# Shaping a minibinder against a TetR-type helix-turn-helix protein

An arginine on a helix near the N-terminus gave this site its most distinctive feature, a positive charge flanked by nonpolar side chains and a cluster of serines and threonines. The target was an HTH tetR-type domain-containing protein, and the binder was a 64-residue minibinder with three helices. All structures and binding outcomes here were computed, and none was checked by experiment.

Target: MAPTEFATRRRTELFDALVDLFLAEGFAHLTLGDIAARLRCSKSTLYTLAGSKEQLVRAATVHFFRRSTEQVEARVRPITGARQRIVAYLSAVGAELSTASDQFMTDLDAFPPAREIYERNTRIAADRVRDLIDEGVTAGEFRSVHATFAADLTATMMVRIQQGGVRTRTGLDDADAYRELAALLTAGISA

Starting binder: GLSFEELIELYGKVFDESPEEIIAFYEEKREVVNSNNEDEDDRFTEEYFKEYLEETLADYEAAQ

The two are predicted to dock like this:
Amino acid sequence: MAPTEFATRRRTELFDALVDLFLAEGFAHLTLGDIAARLRCSKSTLYTLAGSKEQLVRAATVHFFRRSTEQVEARVRPITGARQRIVAYLSAVGAELSTASDQFMTDLDAFPPAREIYERNTRIAADRVRDLIDEGVTAGEFRSVHATFAADLTATMMVRIQQGGVRTRTGLDDADAYRELAALLTAGISA
Amino acid sequence: GLSFEELIELYGKVFDESPEEIIAFYEEKREVVNSNNEDEDDRFTEEYFKEYLEETLADYEAAQ
């Protein structure tokens, strides 16, 4: 392996490991020293990735949602049929969120910079679901009035899930809420 | 062991980076870290950066 390629790969692997650590254990209770020990690197190396623990958390959160979005889109891409793609999208979002521990999600909610990243990602995903529904209307697979309501309902619920409203009212965590939403849409929009 | 300047030269030869690029990276990280940390014990110093360079060289050697 070329030396330049090694250094790039090393940083990528450290970010992946950092994300996995935070998903498994959360981050609020870990010092930079704790993180370095878990990743088998020095604090000096962590400082080359970000200037503080809080900036590491922000960077890892962005990395997690970027990686998750790629996984979700990859799972939807080969699927034909507008209904099946919408259900697959929501199911895949739930699956990605299920990789996060309760501790990570609690820590994320308590830390505004990370919570805002999740919020922004959720709004982008909701717009994507609206696009998938519009594709189905254009393709003649849905009636426009029913599909328009389904799009608005689905997008609204995705934002409400992210904001904690579903957890507060029902006790479902975000991953379970996405699973339930996908199940309702499967039953509700089936021909 | 190697001085700060000698280590930068060695690192640059291994990873095909100029001393100027390596020093610029150090200065950037020093500014970012020191402006974001209140604790004087967490200052990003030449000794910290030498540790990073040495760790990277050691990891590269172990991967050969």

Each mutant was made from the running best and compared with it. All replacements were in the binder.

## Helices 2 and 3

The first mutant was E55→Q + Y60→M + A63→D. Binder E55 had formed a salt bridge with target R10, packed on C41 and hydrogen-bonded to S42 and T45. Binder Y60 had rested on target P3 and F6, while A63 grazed F6. In the prediction, this variant behaved as a severely compromised binder. No reliable pose emerged. Losing the charge opposite R10 may have mattered, as may the changes around F6.

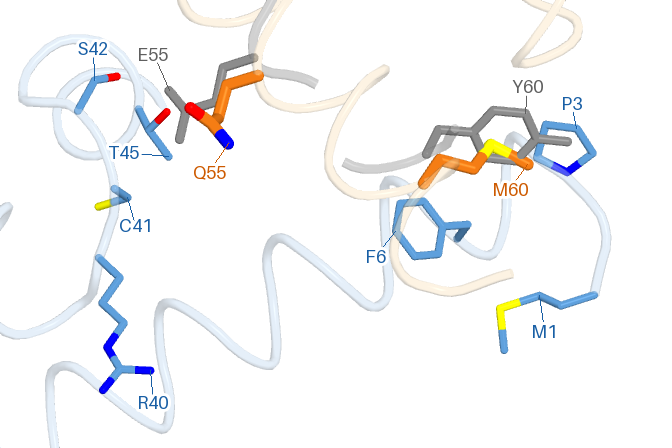
E55→Q and Y60→M near target P3, F6, S42 and T45, with old side chains gray, new ones orange and target residues blue. Here and below, any dashes link polar atoms that lie close in one sampled model; a bond that most other predictions lack is treated as absent in the text.

In K29→P + N36→F, the binder's lysine had packed on target T48 and hydrogen-bonded to its backbone, and the asparagine had hydrogen-bonded to target Q55. In terms of predicted binding, this was a long step backward. The complex could not be modelled with confidence. Proline lacks a backbone amide hydrogen and may have distorted helix 2.

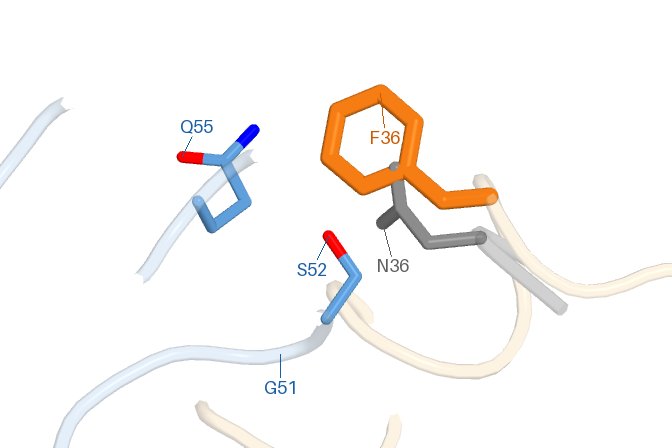
N36→F beside target G51, S52 and Q55.

Next came I23→L + Y48→A. Binder I23 had no steady target contact, while Y48 had packed on target Y47 and hydrogen-bonded through its backbone to S44. My guess from the model was that the pair strengthened binding, and it became the running best. A48 kept the backbone bond, and L23 stayed off the interface. Binder D16 now packed on target T4, and T56 on R10. Removing the ring perhaps let the binder settle differently, though neither replacement was tested alone.

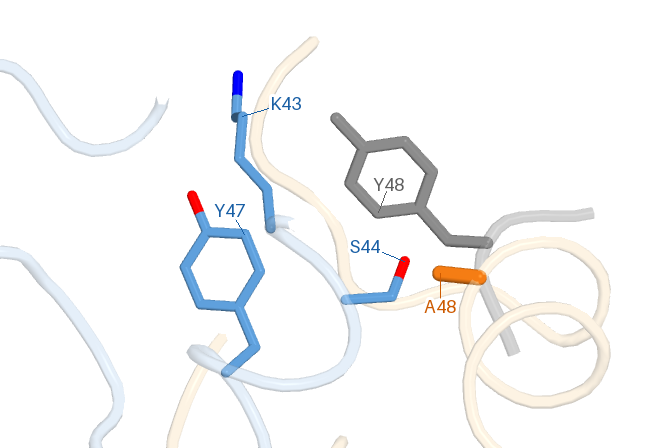
Y48→A beside target K43, S44 and Y47.

D41→E + T56→F altered a binder loop residue with no steady contact and a threonine that had packed on target A7 and R10, hydrogen-bonding to the latter. The predicted outcome was no real change in binding, so the running best stayed. F56 covered target F6, A7 and R10 without the hydrogen bond, and E41 brushed K43. Binder A63 gained packing on target F6, but D16, V33 and D59 each lost some, so gains and losses may have cancelled.

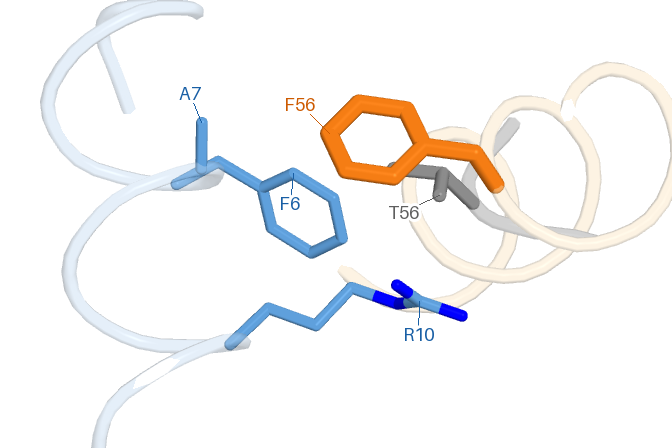
T56→F beside target F6, A7 and R10.

Before E51→M + D59→G, binder E51 had packed on target S42 and S44 and hydrogen-bonded to S44. Binder D59 had packed on target F6 and R10, forming a salt bridge with the arginine. This variant was modelled as a badly compromised binder. M51 only skimmed the serines, and G59 hardly reached F6. Losing both polar interactions probably outweighed the contacts gained elsewhere, and glycine may also have loosened the helix.

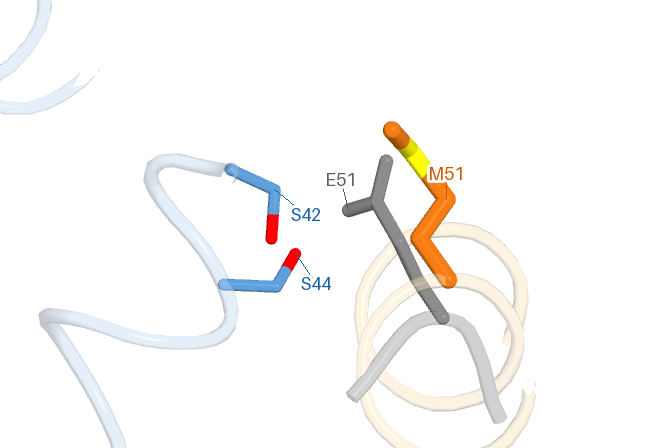
E51→M beside target S42 and S44.

## Helix 1 and the loop before helix 3

F15→Y + D42→L replaced a binder ring lying on target P3 and F6 and an aspartate that then only grazed Y47. For predicted binding, this was far behind the running best. It gave no dependable pose. The added hydroxyl may have suited that nonpolar patch poorly, or the loop may have needed its aspartate.

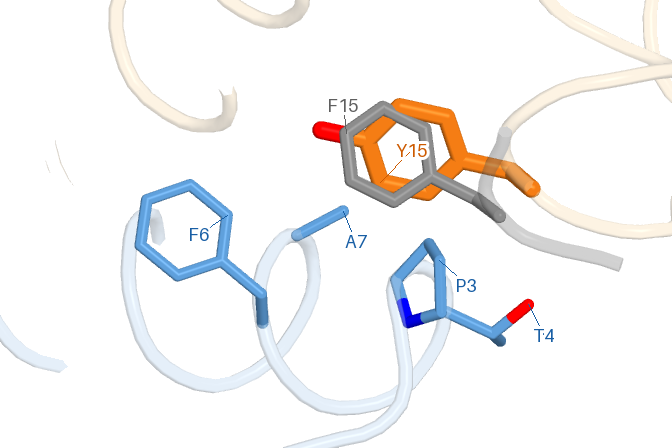
F15→Y beside target P3, T4, F6 and A7.

## Around the target's serines and threonines

In N36→Q + E55→D, binder N36 had lightly touched target G51, S52 and Q55, while E55 had linked target R10 with C41, S42 and T45. My reading of the prediction was that binding weakened greatly. Q36 gained packing on target G51 and a hydrogen bond to S52. D55 still bonded to target S42 and T45, but lost the salt bridge, the packing and the bond to the S42 backbone. Aspartate has the same charge as glutamate but was probably too short.

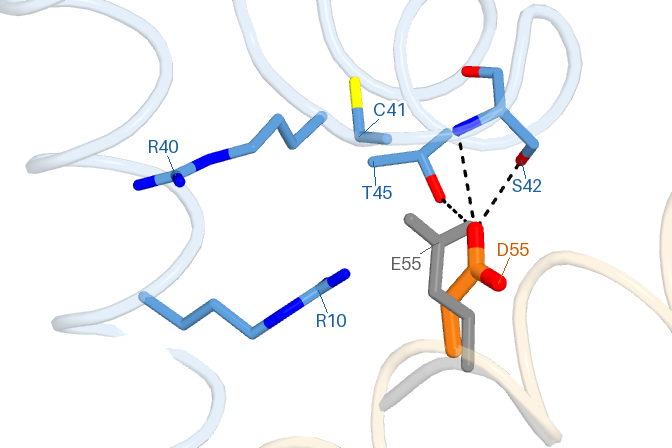
E55→D beside target R10, C41, S42 and T45.

Y52→L + E55→K changed the same glutamate and a binder tyrosine that had packed on target R11, S44, T45 and T48. The computed outcome was a heavy loss of binding. No convincing complex formed. Lysine would put a positive charge near target R10, and leucine would cover less surface than the ring.

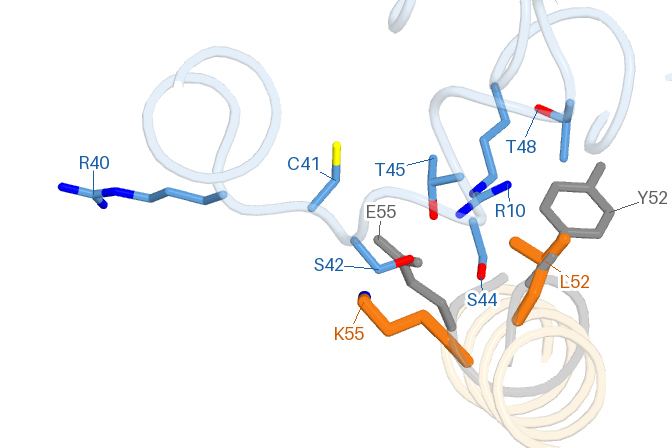
Y52→L and E55→K near target R10, S42, S44, T45 and T48.

K29→E + Y52→I replaced that tyrosine again, along with the binder lysine bonded to the backbone of target T48. The variant was predicted to be a much poorer binder. Its placement was uncertain. Both residues had lain on target T48, so changing them together may have unsettled that region.

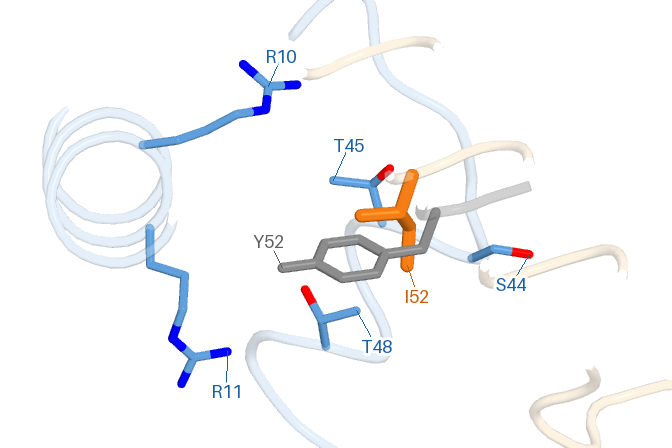
Y52→I beside target R11, S44, T45 and T48.

K29→V + T45→D + T56→F involved the same lysine, the binder's own T45, which had no steady target contact, and the threonine against target A7 and R10. In terms of predicted binding, this was an improvement, and it became the running best. V29 packed on target T48 without a hydrogen bond, D45 made no lasting contact, and F56 spread over target F6, A7 and R10. The surrounding contacts shifted as they had with D41→E + T56→F, which was neutral, so the phenylalanine could not simply be credited with the gain.

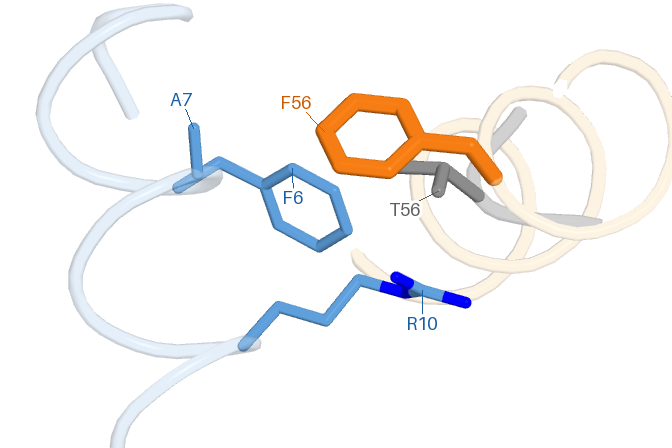
T56→F near target F6, A7 and R10.

## Packing against target Y47, P3 and F6

In V33→F + A48→R, binder V33 had packed on target Y47, and the backbone of A48 had bonded to S44. I expected from the model that binding was far weaker. No trustworthy pose was found. Both new side chains were larger and may have crowded the area around target Y47.

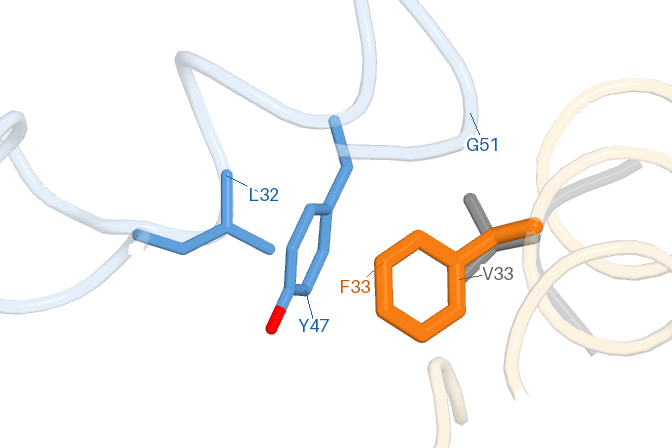
V33→F beside target L32, Y47 and G51.

A48→T + Y60→A changed that alanine and the binder ring on target P3 and F6. The result was a large predicted loss of binding. The binder found no well-defined position. Alanine could not supply the ring's packing, and threonine, branched close to the backbone, may have fitted the helix poorly.

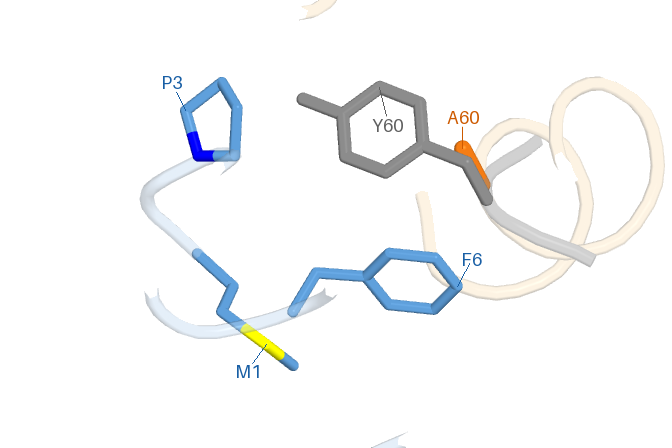
Y60→A near target M1, P3 and F6, with the variant laid onto the earlier design's pose.

F15→M + F49→M exchanged two binder rings, the first on target P3 and F6, the second without steady target contact. This variant behaved in the model as an improved binder and became the running best. M15 packed only on target P3, which binder V14 now joined, while M49 remained off the interface. Flexible methionine may have let helix 1 sit more comfortably, though position 49 could have acted through the fold.

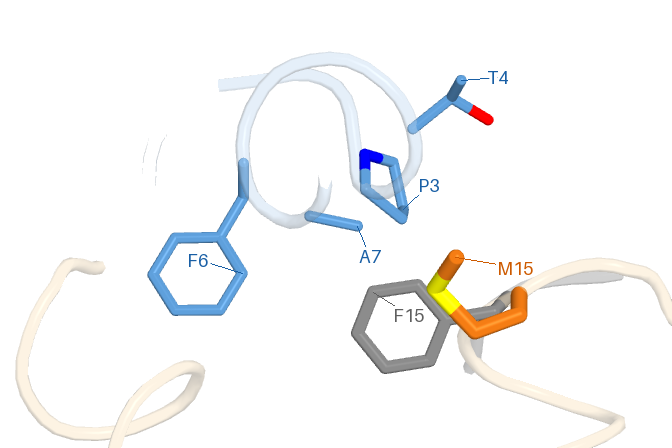
F15→M beside target P3, T4, F6 and A7.

V14→S + M15→Y + F25→M replaced both of those binder residues on target P3, plus a ring on target T48. For predicted binding, it was a major step backward. The pose could not be established. As in the earlier Y15 mutant, a hydroxyl beside nonpolar P3 may have been unfavorable, and here serine added another.

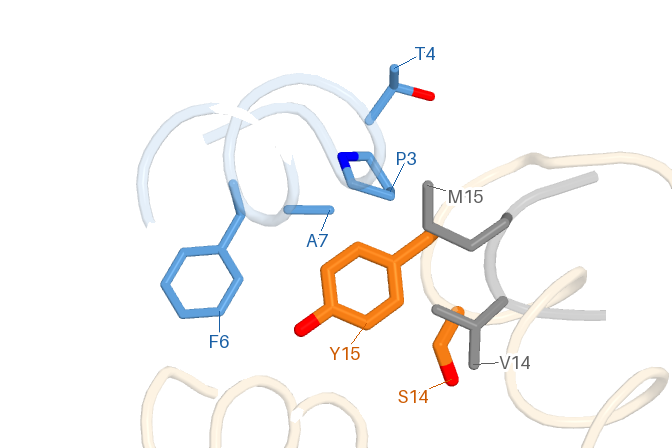
M15→Y and V14→S near target P3, T4, F6 and A7.

A48→E + F56→A altered the binder alanine bonded to target S44 and the ring across F6, A7 and R10. My guess from the computation was that it weakened binding. E48 kept the backbone bond, but A56 scarcely reached target F6 and R10. Binder D59 picked up packing on both, while V14 left target P3. The ring's lost coverage was a plausible cause.

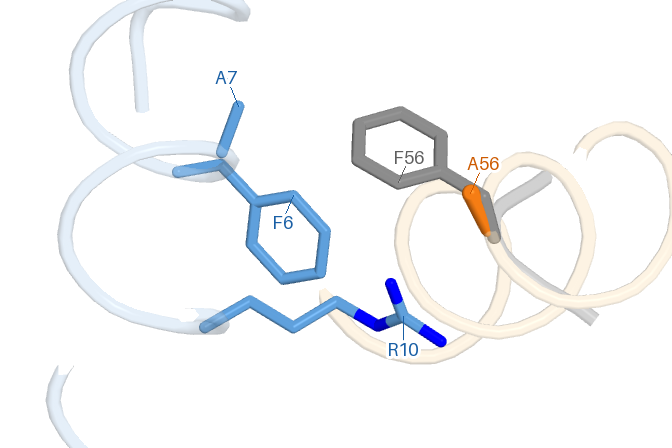
F56→A beside target F6, A7 and R10.

## The polar face of helix 3

In V33→A + E51→M, binder V33 had lain on target Y47, and E51 had packed on S42 and S44 and hydrogen-bonded to S44. The modelled outcome was a steep loss of binding. A33 still packed on target Y47, now joined by V29. M51 retained only packing on target S42, and binder N37 lost its bond to the target G51 backbone. Both M51 mutants lacked the side-chain bond to S44, suggesting that it mattered.

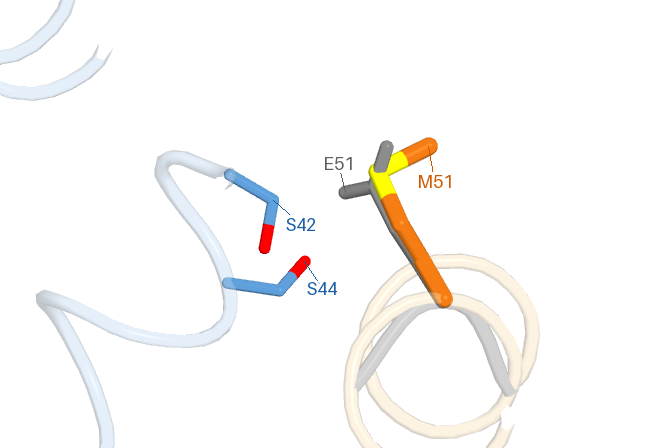
E51→M near target S42 and S44.

E51→F + Y52→K + E55→D replaced the binder glutamate on the target's serines, the tyrosine on T45 and T48, and the glutamate paired with R10. The variant came out as a far weaker predicted binder. No credible arrangement appeared, probably because much of the central hydrogen bonding and packing was disturbed at once.

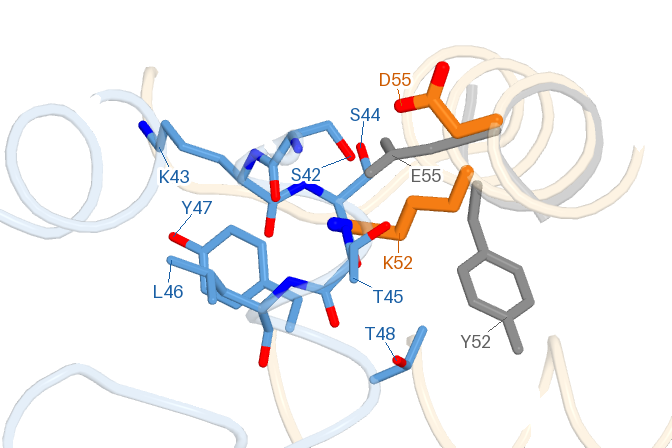
E55→D and Y52→K near target S42, S44, T45 and T48, with the variant laid onto the earlier design's pose.

N36→Q + E51→H + D59→Q changed the binder asparagine skimming target G51, S52 and Q55, the glutamate bonded to S44, and the aspartate paired with R10. In terms of predicted binding, it fell far below the running best. Q36 again packed on target G51 and bonded to S52, and binder Y60 bonded to the target M1 backbone. However, H51 hardly met the serines, and Q59 kept only a hydrogen bond to R10. New peripheral bonds apparently could not compensate for the two acids.

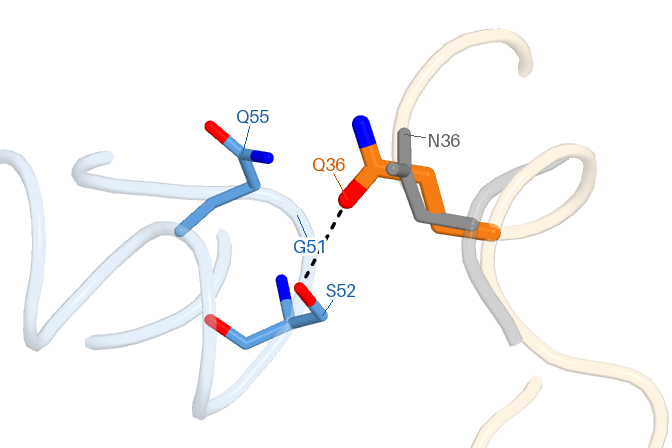
N36→Q beside target G51, S52 and Q55.

## The whole interface

The best design carried F15→M + I23→L + K29→V + T45→D + Y48→A + F49→M + T56→F. It had a confidently modelled interface and was predicted to bind far better than the start.

Final binder: GLSFEELIELYGKVMDESPEEILAFYEEVREVVNSNNEDEDDRFDEEAMKEYLEEFLADYEAAQ

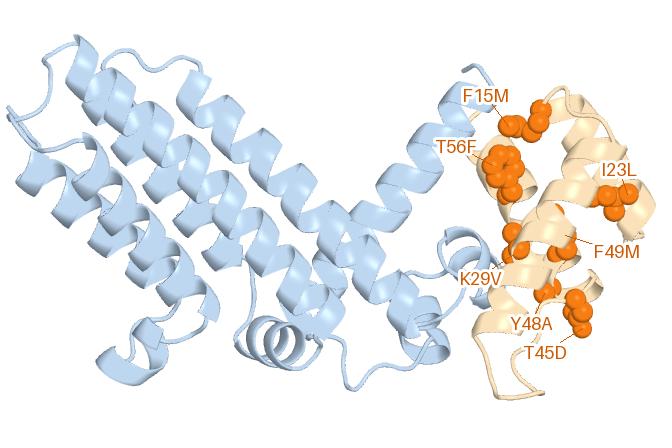
The final complex, with the target pale blue, the binder pale orange and side chains that differ from the start as orange spheres.

Since replacements always came in groups, preferences at single positions remained inferences. The predictions favored an acidic face on binder helix 3: E55 reaching target R10, S42 and T45, D59 also pairing with R10, and E51 bonding to S44. Every mutant that changed one of these acids fared far worse.

Around them, the predictions favored nonpolar packing. Binder Y52 and F25 offered rings to target T48, while F56 and Y60 covered F6. Aliphatic V14 and M15 met target P3, V29 met T48, and V33 and F44 met Y47. Small A48 sufficed for the backbone bond to target S44. In the binder's loop, N37 bonded to the target G51 backbone and D42 paired with K43.

The changes to avoid, as far as the predictions showed, were shortening, neutralizing or reversing the helix 3 acids, removing the rings at binder positions 52 and 60, placing tyrosine at 15, and putting proline into helix 2.